# A minibinder against an ssDNA binding protein

The target is a single-stranded DNA (ssDNA) binding protein.

Target sequence: MSNPFANLSNDGLEEQKDTLGGFASLDSDVYPGIIKIAFAGKSAKGAHNVTFHFDLDGREHRETIYVTNRDGQNWYPNKKDASKKMPLPGFTTANNIALLATGFALADLAVEERVIKLWDKDAGAEVNTKVNAFVDMAGKPIKLGILKQIVDKNVDDGTGNYVPSGETREENVIDQVFHGETGRTVNEVKGGQVQTGEFIEKWLAKNKGETRDRSTKDAGKTGRPGAGAAGAPKSMFG

Starting minibinder: MSDDDLDALEALLSAMADFMDDPGSPAAYEALMREIERNPGITSDDVARAEGFDPDSEEDRAMFQQFLRQFDNAMADYEEEQ

In silico complex, binder last:
């Protein structure tokens, strides 16, 4: 019997680089994980953020969560009643992670300098970067309700602006945070009524295996959310 | 945008704010749905600009998407409870 590939040769073929390939996004689900590092940052426009690196059961998830506006506030005024302070959603998420992982609010955590390798867009490479790390979060267990979303793929339009390319991509985002051991939310811990999470089951029933389409790719072909489109809700703004 | 378009955007934003203040209110939800249905041409970029976000900035788009997720989740929760 002859080898069906016996006539093939490597001679004259171009050398191929070793590649890792792209990573598939995570399906929407609750993932147990470990906070590898969490560190504070400040955007060019002045908004403060926290960048998290998680190990989600052997899969890495990184997310930068914006916790203040450009004025350093973790809140915005209600449009109808300026005396009401509405928390920024990113502050709520980052603060919930801190509370569930350590028992302390984000504002109460110790911060220490660390040097880590981060991708530097201008250098086109990973560079050693000093970061202000929330050291008490490192190594702490957490559970994350991760959504898979479809979003517009943005590209540089040649003037430094990022605009939709007409293509889409998958991304993962943190939608909900649960205690790493009990699966409770912050509200369930504060309420003291349950010893193991109950909202986590409602979250799973709604979200597990679902994909959220937040792209504008089909905006002209489908109605707006709530305008009579069948099936799962879409973003109201396309 | 024309003056009428700006008025429509402001009415939508007001309904969004009213709903987020009381996401269990049928009246707030119904008012919000009326504004959405009346304004099919208002995009998330229009809302972003009105809220002070530059949709051409990757950072501002990321910050605005945090708000959109919160808003979409609140609407979906209301709809599920009905």
């Amino acid at each position: 019997m002859s080898n069906p590939f016996a006539n093939l040769s490597n001679d004259g073929l171009e050398e191929q680089k070793d590649t890792l390939g792209g990573f598939a996004s995570l399906d929407s689900d609750v993932y147990p994980g470990i906070i590898k590092i969490a560190f504070a940052g400040k955007s060019a426009k002045g908004a403060h953020n926290v960048t998290f690196h998680f190990d989600l059961d052997g899969r890495e998830h990184r997310e930068t969560i914006y916790v203040t506006n450009r004025d350093g506030q973790n809140w915005y005024p209600n449009k109808k009643d300026a005396s009401k302070k509405m928390p920024l959603p990113g502050f709520t998420t980052a603060n919930n992670i801190a509370l569930l992982a350590t028992g302390f609010a984000l504002a109460d955590l110790a911060v220490e300098e660390r040097v880590i390798k981060l991708w530097d867009k201008d250098a086109g490479a990973e560079v050693n970067t000093k970061v202000n790390a929330f050291v008490d979060m490192a190594g702490k267990p957490i559970k994350l309700g991760i959504l898979k979303q479809i979003v517009d793929k943005n590209v540089d339009d040649g003037t430094g602006n990022y605009v939709p390319s007409g293509e889409t991509r998958e991304e993962n985002v943190i939608d909900q945070v649960f205690h790493g051991e009990t699966g409770r939310t912050v509200n369930e811990v504060k309420g003291g009524q349950v010893q193991t999470g109950e909202f986590i089951e409602k979250w799973l029933a709604k979200n597990k295996g679902e994909t959220r389409d937040r792209s504008t790719k089909d905006a002209g072909k489908t109605g707006r959310p709530g305008a009579g489109a069948a099936g799962a809700p879409k973003s109201m703004f396309g | 945008m024309s003056d009428d378009d700006l008025d429509a955007l402001e009415a939508l934003l007001s309904a969004m704010a009213d709903f987020m203040d009381d996401p269990g209110s049928p009246a707030a939800y119904e008012a919000l749905m009326r504004e959405i249905e009346r304004n099919p041409g208002i995009t998330s970029d229009d809302v972003a600009r009105a809220e002070g976000f530059d949709p051409d900035s990757e950072e501002d788009r990321a910050m605005f998407q945090q708000f959109l997720r919160q808003f979409d989740n609140a609407m979906a929760d209301y709809e599920e409870e009905q």

All structures and binding outcomes here were estimated by computation, and none was measured.

## Helix 4 and the loop before it

Round 1 changed the binder's Ser44 to Arg in helix 3, and Phe67 to Leu and Met75 to Leu in helix 4. Predicted binding was weaker, with no reliable model of the complex. Ser44 and Met75 had lain by the target's C-terminal tail, while Phe67 had rested against target Tyr76, Leu88 and Pro89. Leucine may have underfilled that hydrophobic patch, though the mutations were not separated.

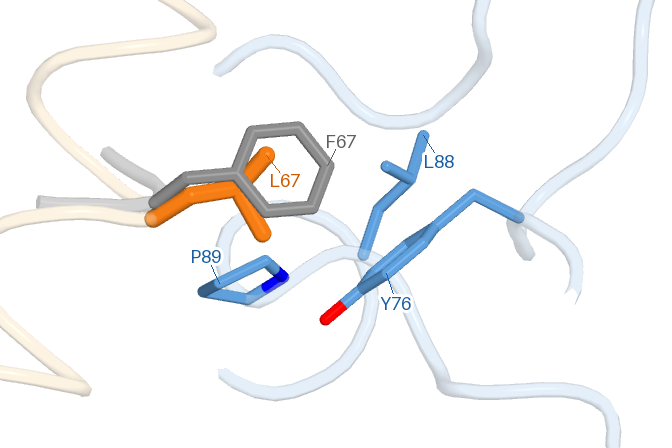
Binder Phe67 to Leu near target Tyr76, Leu88 and Pro89, with the old side chain gray, the new one orange and target residues blue. Throughout, dashed lines are the polar contacts of just the one model drawn; only those that persist from model to model count as bonds in the text.

Round 2, again from the starting sequence, combined Ser57 to Asn, in the loop before helix 4, with Phe67 to Trp. The calculation disfavored the pair and found no convincing placement. Asparagine may not have reproduced the serine's hydrogen bond to target Lys45, or tryptophan may have been too bulky for the Phe67 site.

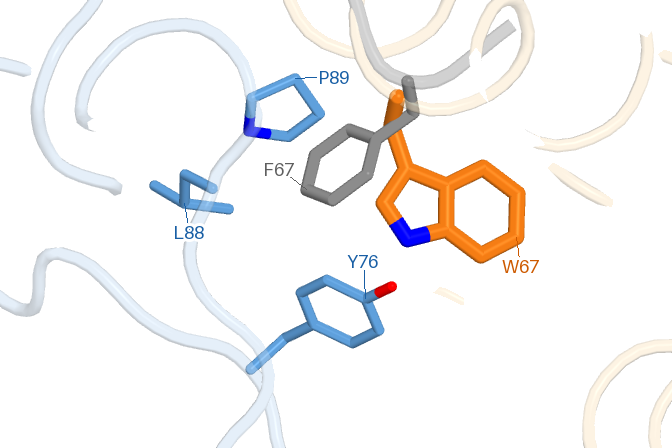
Binder Phe67 to Trp beside target Tyr76, Leu88 and Pro89.

In round 3, Asp18 to Gln in helix 1, Asp54 to Gln in the loop and Met63 to Leu in helix 4 were predicted to be severely damaging. The aspartates had sat near target Lys80 and Lys45, respectively, and Met63 against target Ala47 and Tyr66. Removing negative charge beside lysines was a plausible cost, but the binding mode was too uncertain to confirm it.

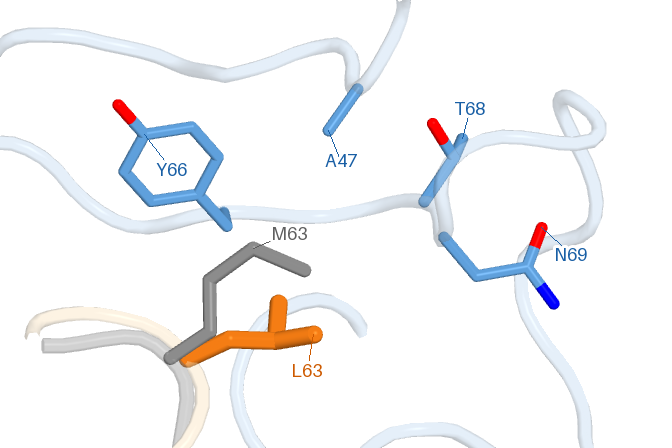
Binder Met63 to Leu near target Ala47 and Tyr66.

Round 4 made Glu59 to Ala and Arg61 to Ala, early in helix 4, and predicted binding weakened. Glu59 had hydrogen-bonded to target Ser43 and lain against Lys45 and Tyr66; alanine reached only Tyr66. Arg61 had merely grazed target Asn154, so the glutamate seemed the greater loss. The binder also shifted, and its Ser57 let go of target Lys45.

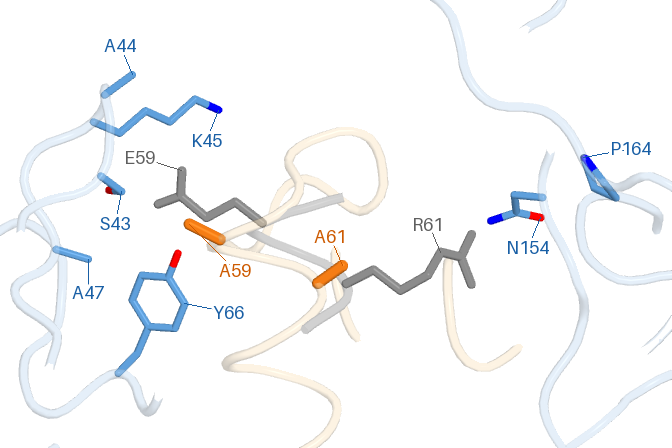
Binder Glu59 to Ala and Arg61 to Ala, with target Ser43, Lys45, Tyr66 and Asn154.

Pro55 to Phe in the loop and Asn73 to Ile in helix 4, tried in round 5, were strongly disfavored, leaving no dependable model. Pro55 had made no lasting contact, though it may have shaped the loop. Asn73 had hydrogen-bonded to target Asp175, which an isoleucine side chain cannot do.

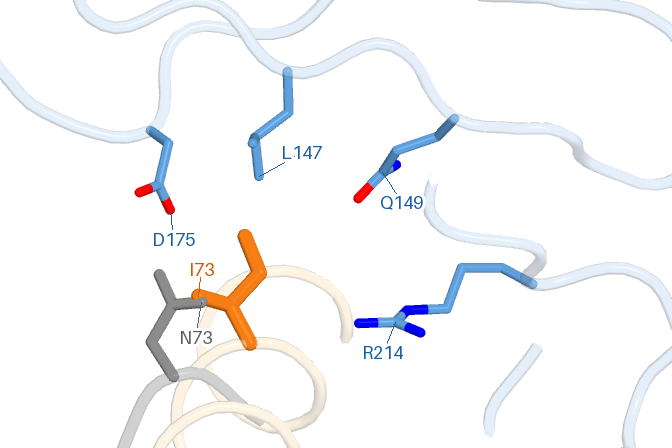
Binder Asn73 to Ile near target Asp175 and Arg214.

## Helices 1 and 4

Round 6 brought Ala17 to Met and Asp18 to Leu in helix 1, with Asp60 to Pro in helix 4. Predicted binding was much weaker, and the binder could not be placed with confidence. The helix 1 pair had touched target Lys79 and Lys80, and Asp60 had formed salt bridges with target Lys45 and Arg70. Acids facing basic surfaces had been removed, and proline may also have distorted the helix.

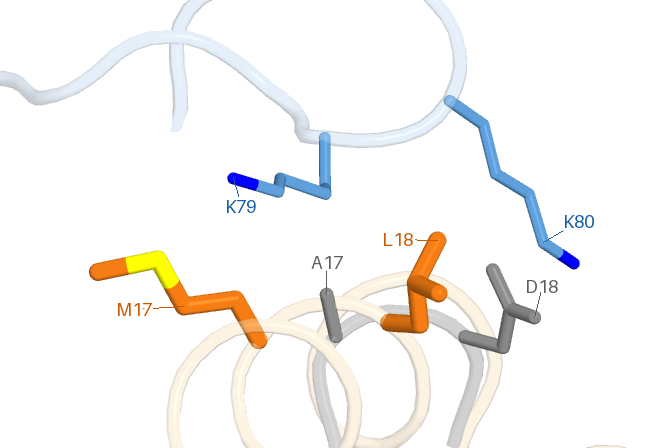
Binder Ala17 to Met and Asp18 to Leu beside target Lys79 and Lys80.

Round 7 introduced Asn39 to Ile in a loop, with Ala62 to His and Gln65 to Met in helix 4, and was disfavored by the calculation. Position 39 stayed clear of the target. His62 kept the alanine's contact with target Tyr66 and bonded to the Thr64 backbone, while Met65 settled against target Arg214, which glutamine had only brushed. The binder moved and lost its Ser57 bond to target Lys45, but the contacts did not clearly explain the result.

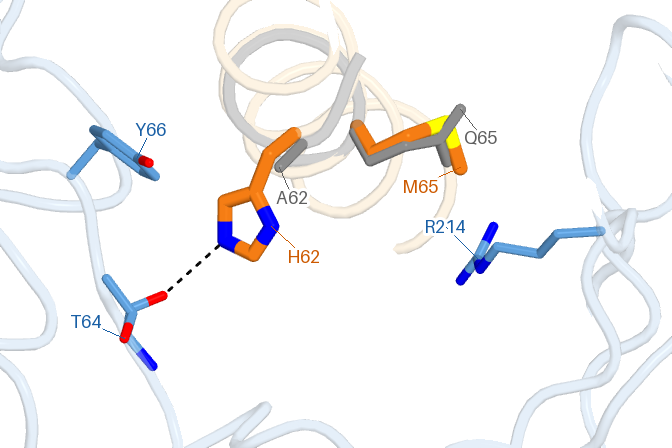
Binder Ala62 to His and Gln65 to Met, with target Thr64, Tyr66 and Arg214.

For round 8, Asp21 to Arg in helix 1 accompanied Asp60 to Glu and Ala76 to Leu in helix 4. The set was predicted to be highly damaging and gave no trustworthy complex. Asp21 had hydrogen-bonded to target Asn78, and arginine there would face a lysine-rich loop. Glu60 kept its charge but was perhaps too long for the salt bridges to target Lys45 and Arg70. Ala76 had scarcely reached target Lys206.

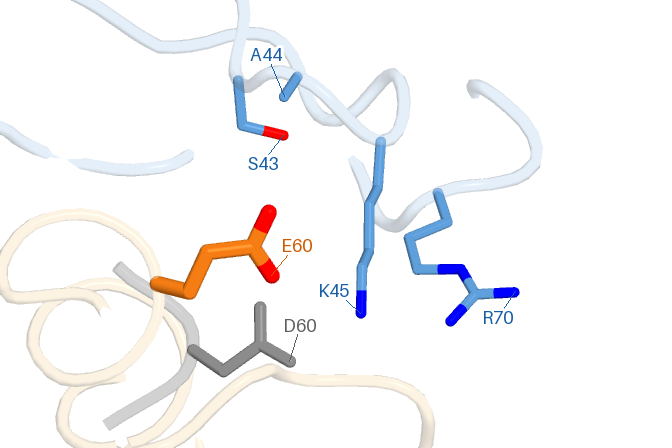
Binder Asp60 to Glu near target Lys45 and Arg70.

Round 9 changed Arg69 to Tyr and Asp72 to Gly, both in helix 4. Predicted binding fell sharply, and no clear binding mode emerged. Arg69 had leaned on target Val173, and Asp72 had paired with target Arg214. Glycine could not make that salt bridge and probably loosened the helix as well.

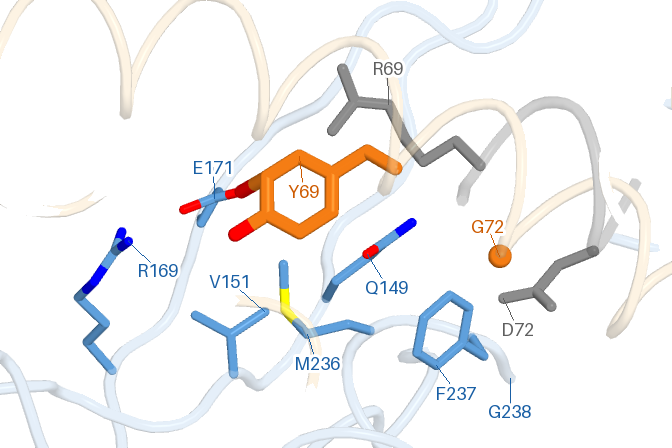
Binder Arg69 to Tyr and Asp72 to Gly, with target Gln149, Glu171 and Phe237.

Ser14 to Ala in helix 1 and Met63 to Ile in helix 4, in round 10, were predicted to be tolerated, with essentially no change. Ala14 gave up a hydrogen bond to target Lys80, and Ile63 kept target Tyr66 but lost Ala47. Neither lost contact appeared essential. The starting sequence remained the parent sequence.

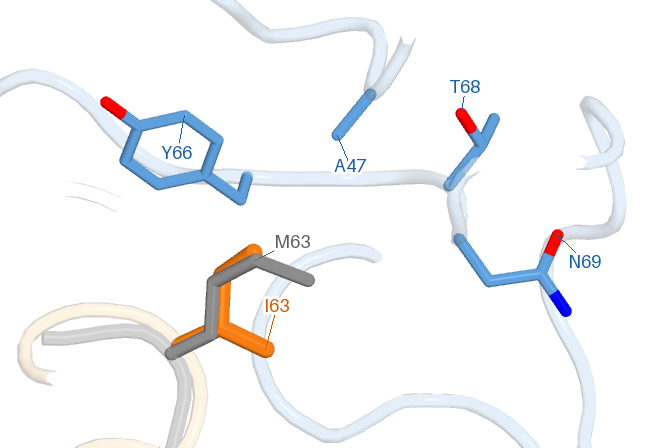
Binder Met63 to Ile near target Ala47 and Tyr66.

Round 11 combined Asp21 to Leu in helix 1, Pro40 to Trp in a loop and Glu59 to Tyr in helix 4. The calculation heavily disfavored it and could not settle on a complex. Pro40 had no persistent contact, but Asp21 and Glu59 had hydrogen-bonded to target Asn78 and Ser43, respectively. Replacing these acids with uncharged, bulky groups probably suited the nearby lysines poorly.

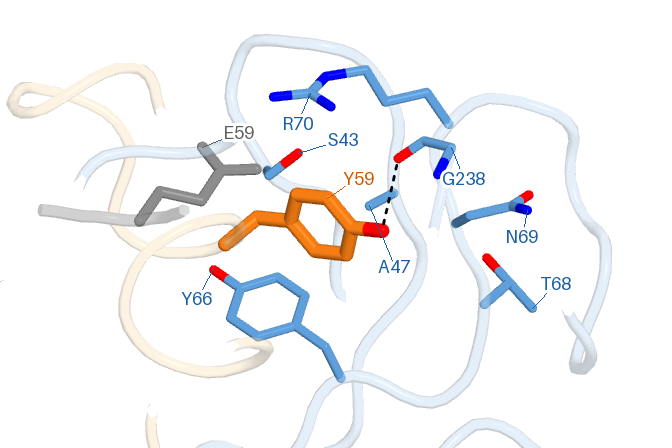
Binder Glu59 to Tyr near target Ser43, Tyr66 and Arg70.

## Around target Arg214 and the C-terminal tail

Round 12 made Leu6 to Gln in helix 1 and Leu68 to Glu in helix 4, and predicted binding was stronger. Position 6 had no steady target contact either way. Leu68 had touched target Phe237; glutamate kept that contact and added a salt bridge to target Arg214, the likelier source of the gain. This design became the parent sequence.

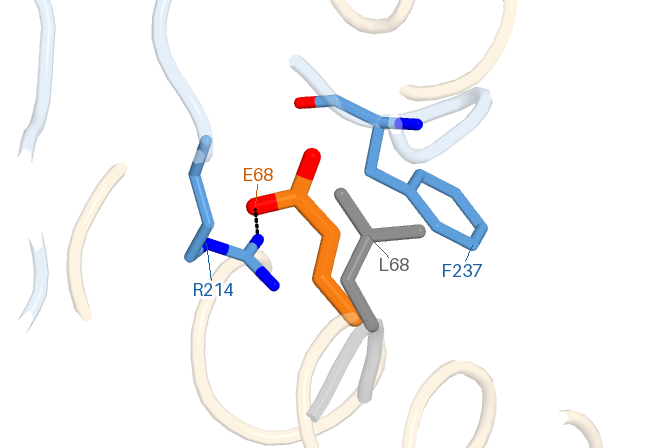
Binder Leu68 to Glu with target Arg214 and Phe237.

In round 13, Ser14 to Ala in helix 1, Ser44 to Arg in helix 3 and Gln65 to Glu in helix 4 were favored by the calculation, and all were carried forward. Ser14 had already lost its target contact, and alanine only grazed target Lys79. The binder shifted, with position 44 exchanging a hydrogen bond to the target's Phe237 backbone for one to the Arg214 backbone.

Arg44 thus sat near a like charge, as did Glu65 beside target Glu171, so the contacts explained the gain poorly. Arg44 had also been in the disfavored round 1 set, a reminder that a group's outcome need not apply to each member.

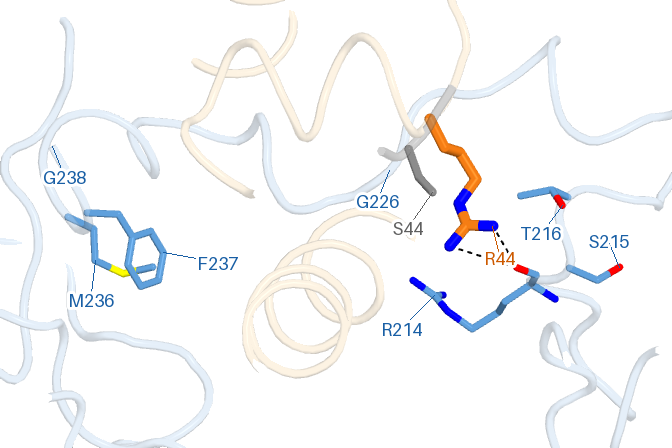
Binder Ser44 to Arg near target Arg214 and Phe237.

Round 14 tried Asp60 to Gln and Glu79 to Trp, at opposite ends of helix 4. Predicted binding was far weaker than for the new parent sequence. Gln60 retained only glancing contact with target Lys45 and Arg70, and position 79 lost a salt bridge to target Arg224. In the shifted complex, Trp79 lay along target Gly231, Ala232 and Pro233, but this apparently could not repay the lost charge pairs.

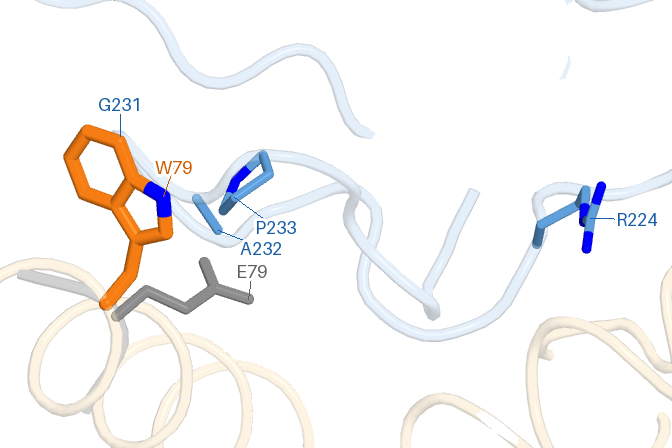
Binder Glu79 to Trp with target Arg224, Gly231, Ala232 and Pro233.

## Target Tyr66 and the surrounding lysines

Round 15 joined Ala17 to Asp in helix 1 with Met63 to Ile and Phe67 to Ile in helix 4, a set predicted to be damaging. Asp17 added contact with target Asn78 and a hydrogen bond to the Lys79 backbone, but Ile63 lost target Ala47 and Ile67 lost target Leu88. As the binder moved, its Asp60 parted from target Lys45 and its Gln66 from the target's Tyr66 backbone. Since Ile63 had been tolerated in round 10, suspicion fell on the loss of the Phe67 ring.

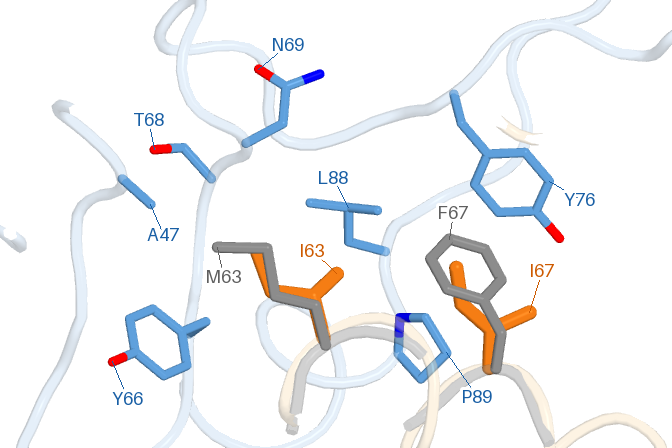
Binder Phe67 to Ile and Met63 to Ile, with target Ala47, Tyr66, Tyr76, Leu88 and Pro89.

With Ser57 to Asp in the loop and Glu59 to Lys in helix 4, round 16 gave much weaker predicted binding and no credible placement. Ser57 had hydrogen-bonded to target Lys45, and Glu59 to target Ser43. Lys59 would put positive charge beside target Lys45, a likely repulsion that the new aspartate apparently did not offset.

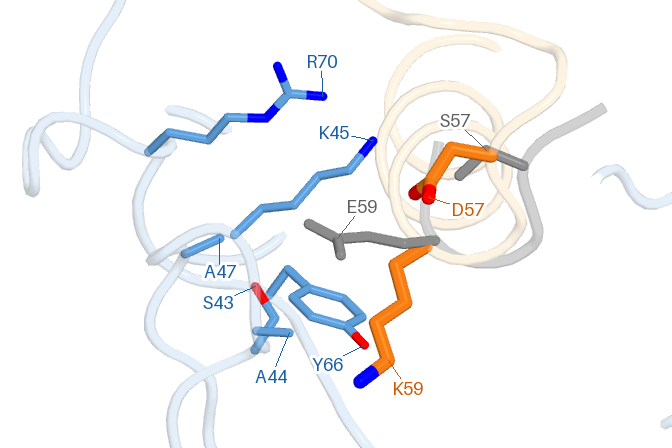
Binder Glu59 to Lys and Ser57 to Asp near target Ser43, Lys45 and Tyr66.

Round 17 paired Ala17 to Asp in helix 1 with Ala50 to Gly in helix 3. This was predicted to be advantageous, and both entered the parent sequence. Ala17 had simply rested on target Lys79, whereas Asp17 also lay against Asn78 and made hydrogen bonds to both residues, each involving backbone atoms. Gly50 came lightly into contact with target Lys79, which Ala50 had not steadily done.

The binder shifted, bringing its Ala14 against target Lys79 and Lys80 and its Asp21 against Lys84, and easing the like-charge approach at binder Arg44. Better seating of helix 1 was a reasonable explanation, suggesting that Asp17 had not been the problem in round 15.

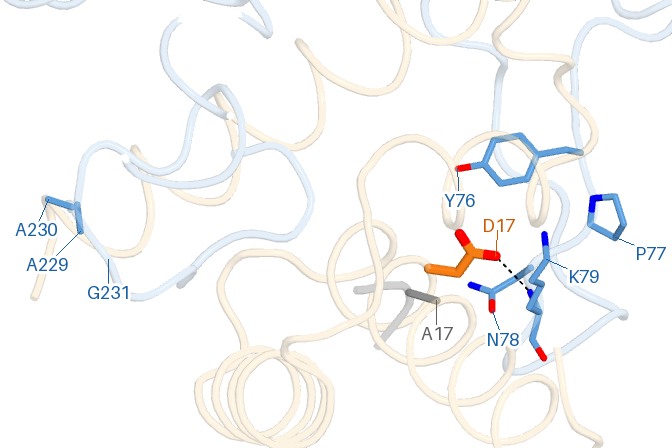
Binder Ala17 to Asp beside target Asn78 and Lys79.

Round 18 changed Ala76 to Ser and Glu80 to Leu, late in helix 4. The calculation favored the pair, and both were kept. Ser76 hydrogen-bonded to target Lys206, which alanine had hardly reached, while Leu80 packed against that lysine in place of a salt bridge. Binder Asp77 still paired with its charge, so a hydrogen bond and nonpolar packing may have been worth more than a second acid.

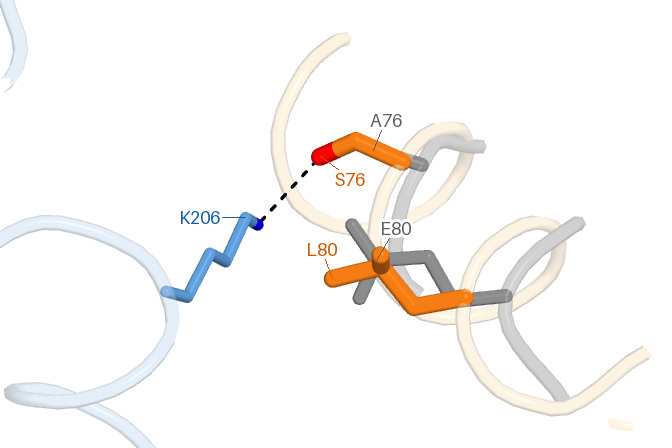
Binder Glu80 to Leu and Ala76 to Ser around target Lys206.

## The whole interface

The round 18 design was the best overall, with a confidently modelled interface and far stronger predicted binding than the start. It carried Gln6, Ala14, Asp17, Arg44, Gly50, Glu65, Glu68, Ser76 and Leu80.

Final minibinder: MSDDDQDALEALLAAMDDFMDDPGSPAAYEALMREIERNPGITRDDVARGEGFDPDSEEDRAMFEQFERQFDNAMSDYELEQ

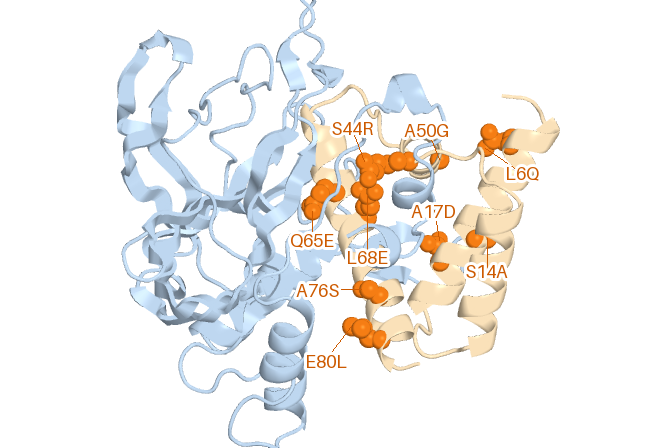
The whole final complex, with the target pale blue, the binder pale orange and side chains that differ from the start as orange spheres.

The predictions favored a small hydrophobic center surrounded by acidic and polar groups, mostly on helix 4, although no mutation was tested alone. At the center, they favored binder Phe67 on target Tyr76, Leu88 and Pro89, and methionine, or possibly isoleucine, at position 63 on target Tyr66.

Around it, the preferred binder residues were Ser57, Glu59 and Asp60 facing target Ser43, Lys45 and Arg70; Glu68 and Asp72 facing Arg214; and Arg69 and Asn73 facing Asp175. Target Lys206 was best served by a small polar residue at binder position 76, an acid at 77 and leucine at 80. On helix 1, the predictions favored aspartates at 17, 18 and 21 along the target loop from Asn78 to Lys84.

They argued against replacing the binder's Phe67 with leucine, isoleucine or tryptophan, against neutralizing or reversing its acids at 18, 21, 59, 60 and 72, and against even lengthening Asp60 to glutamate. New hydrophobic contact with the target's tail did not make up for lost salt bridges in the calculation.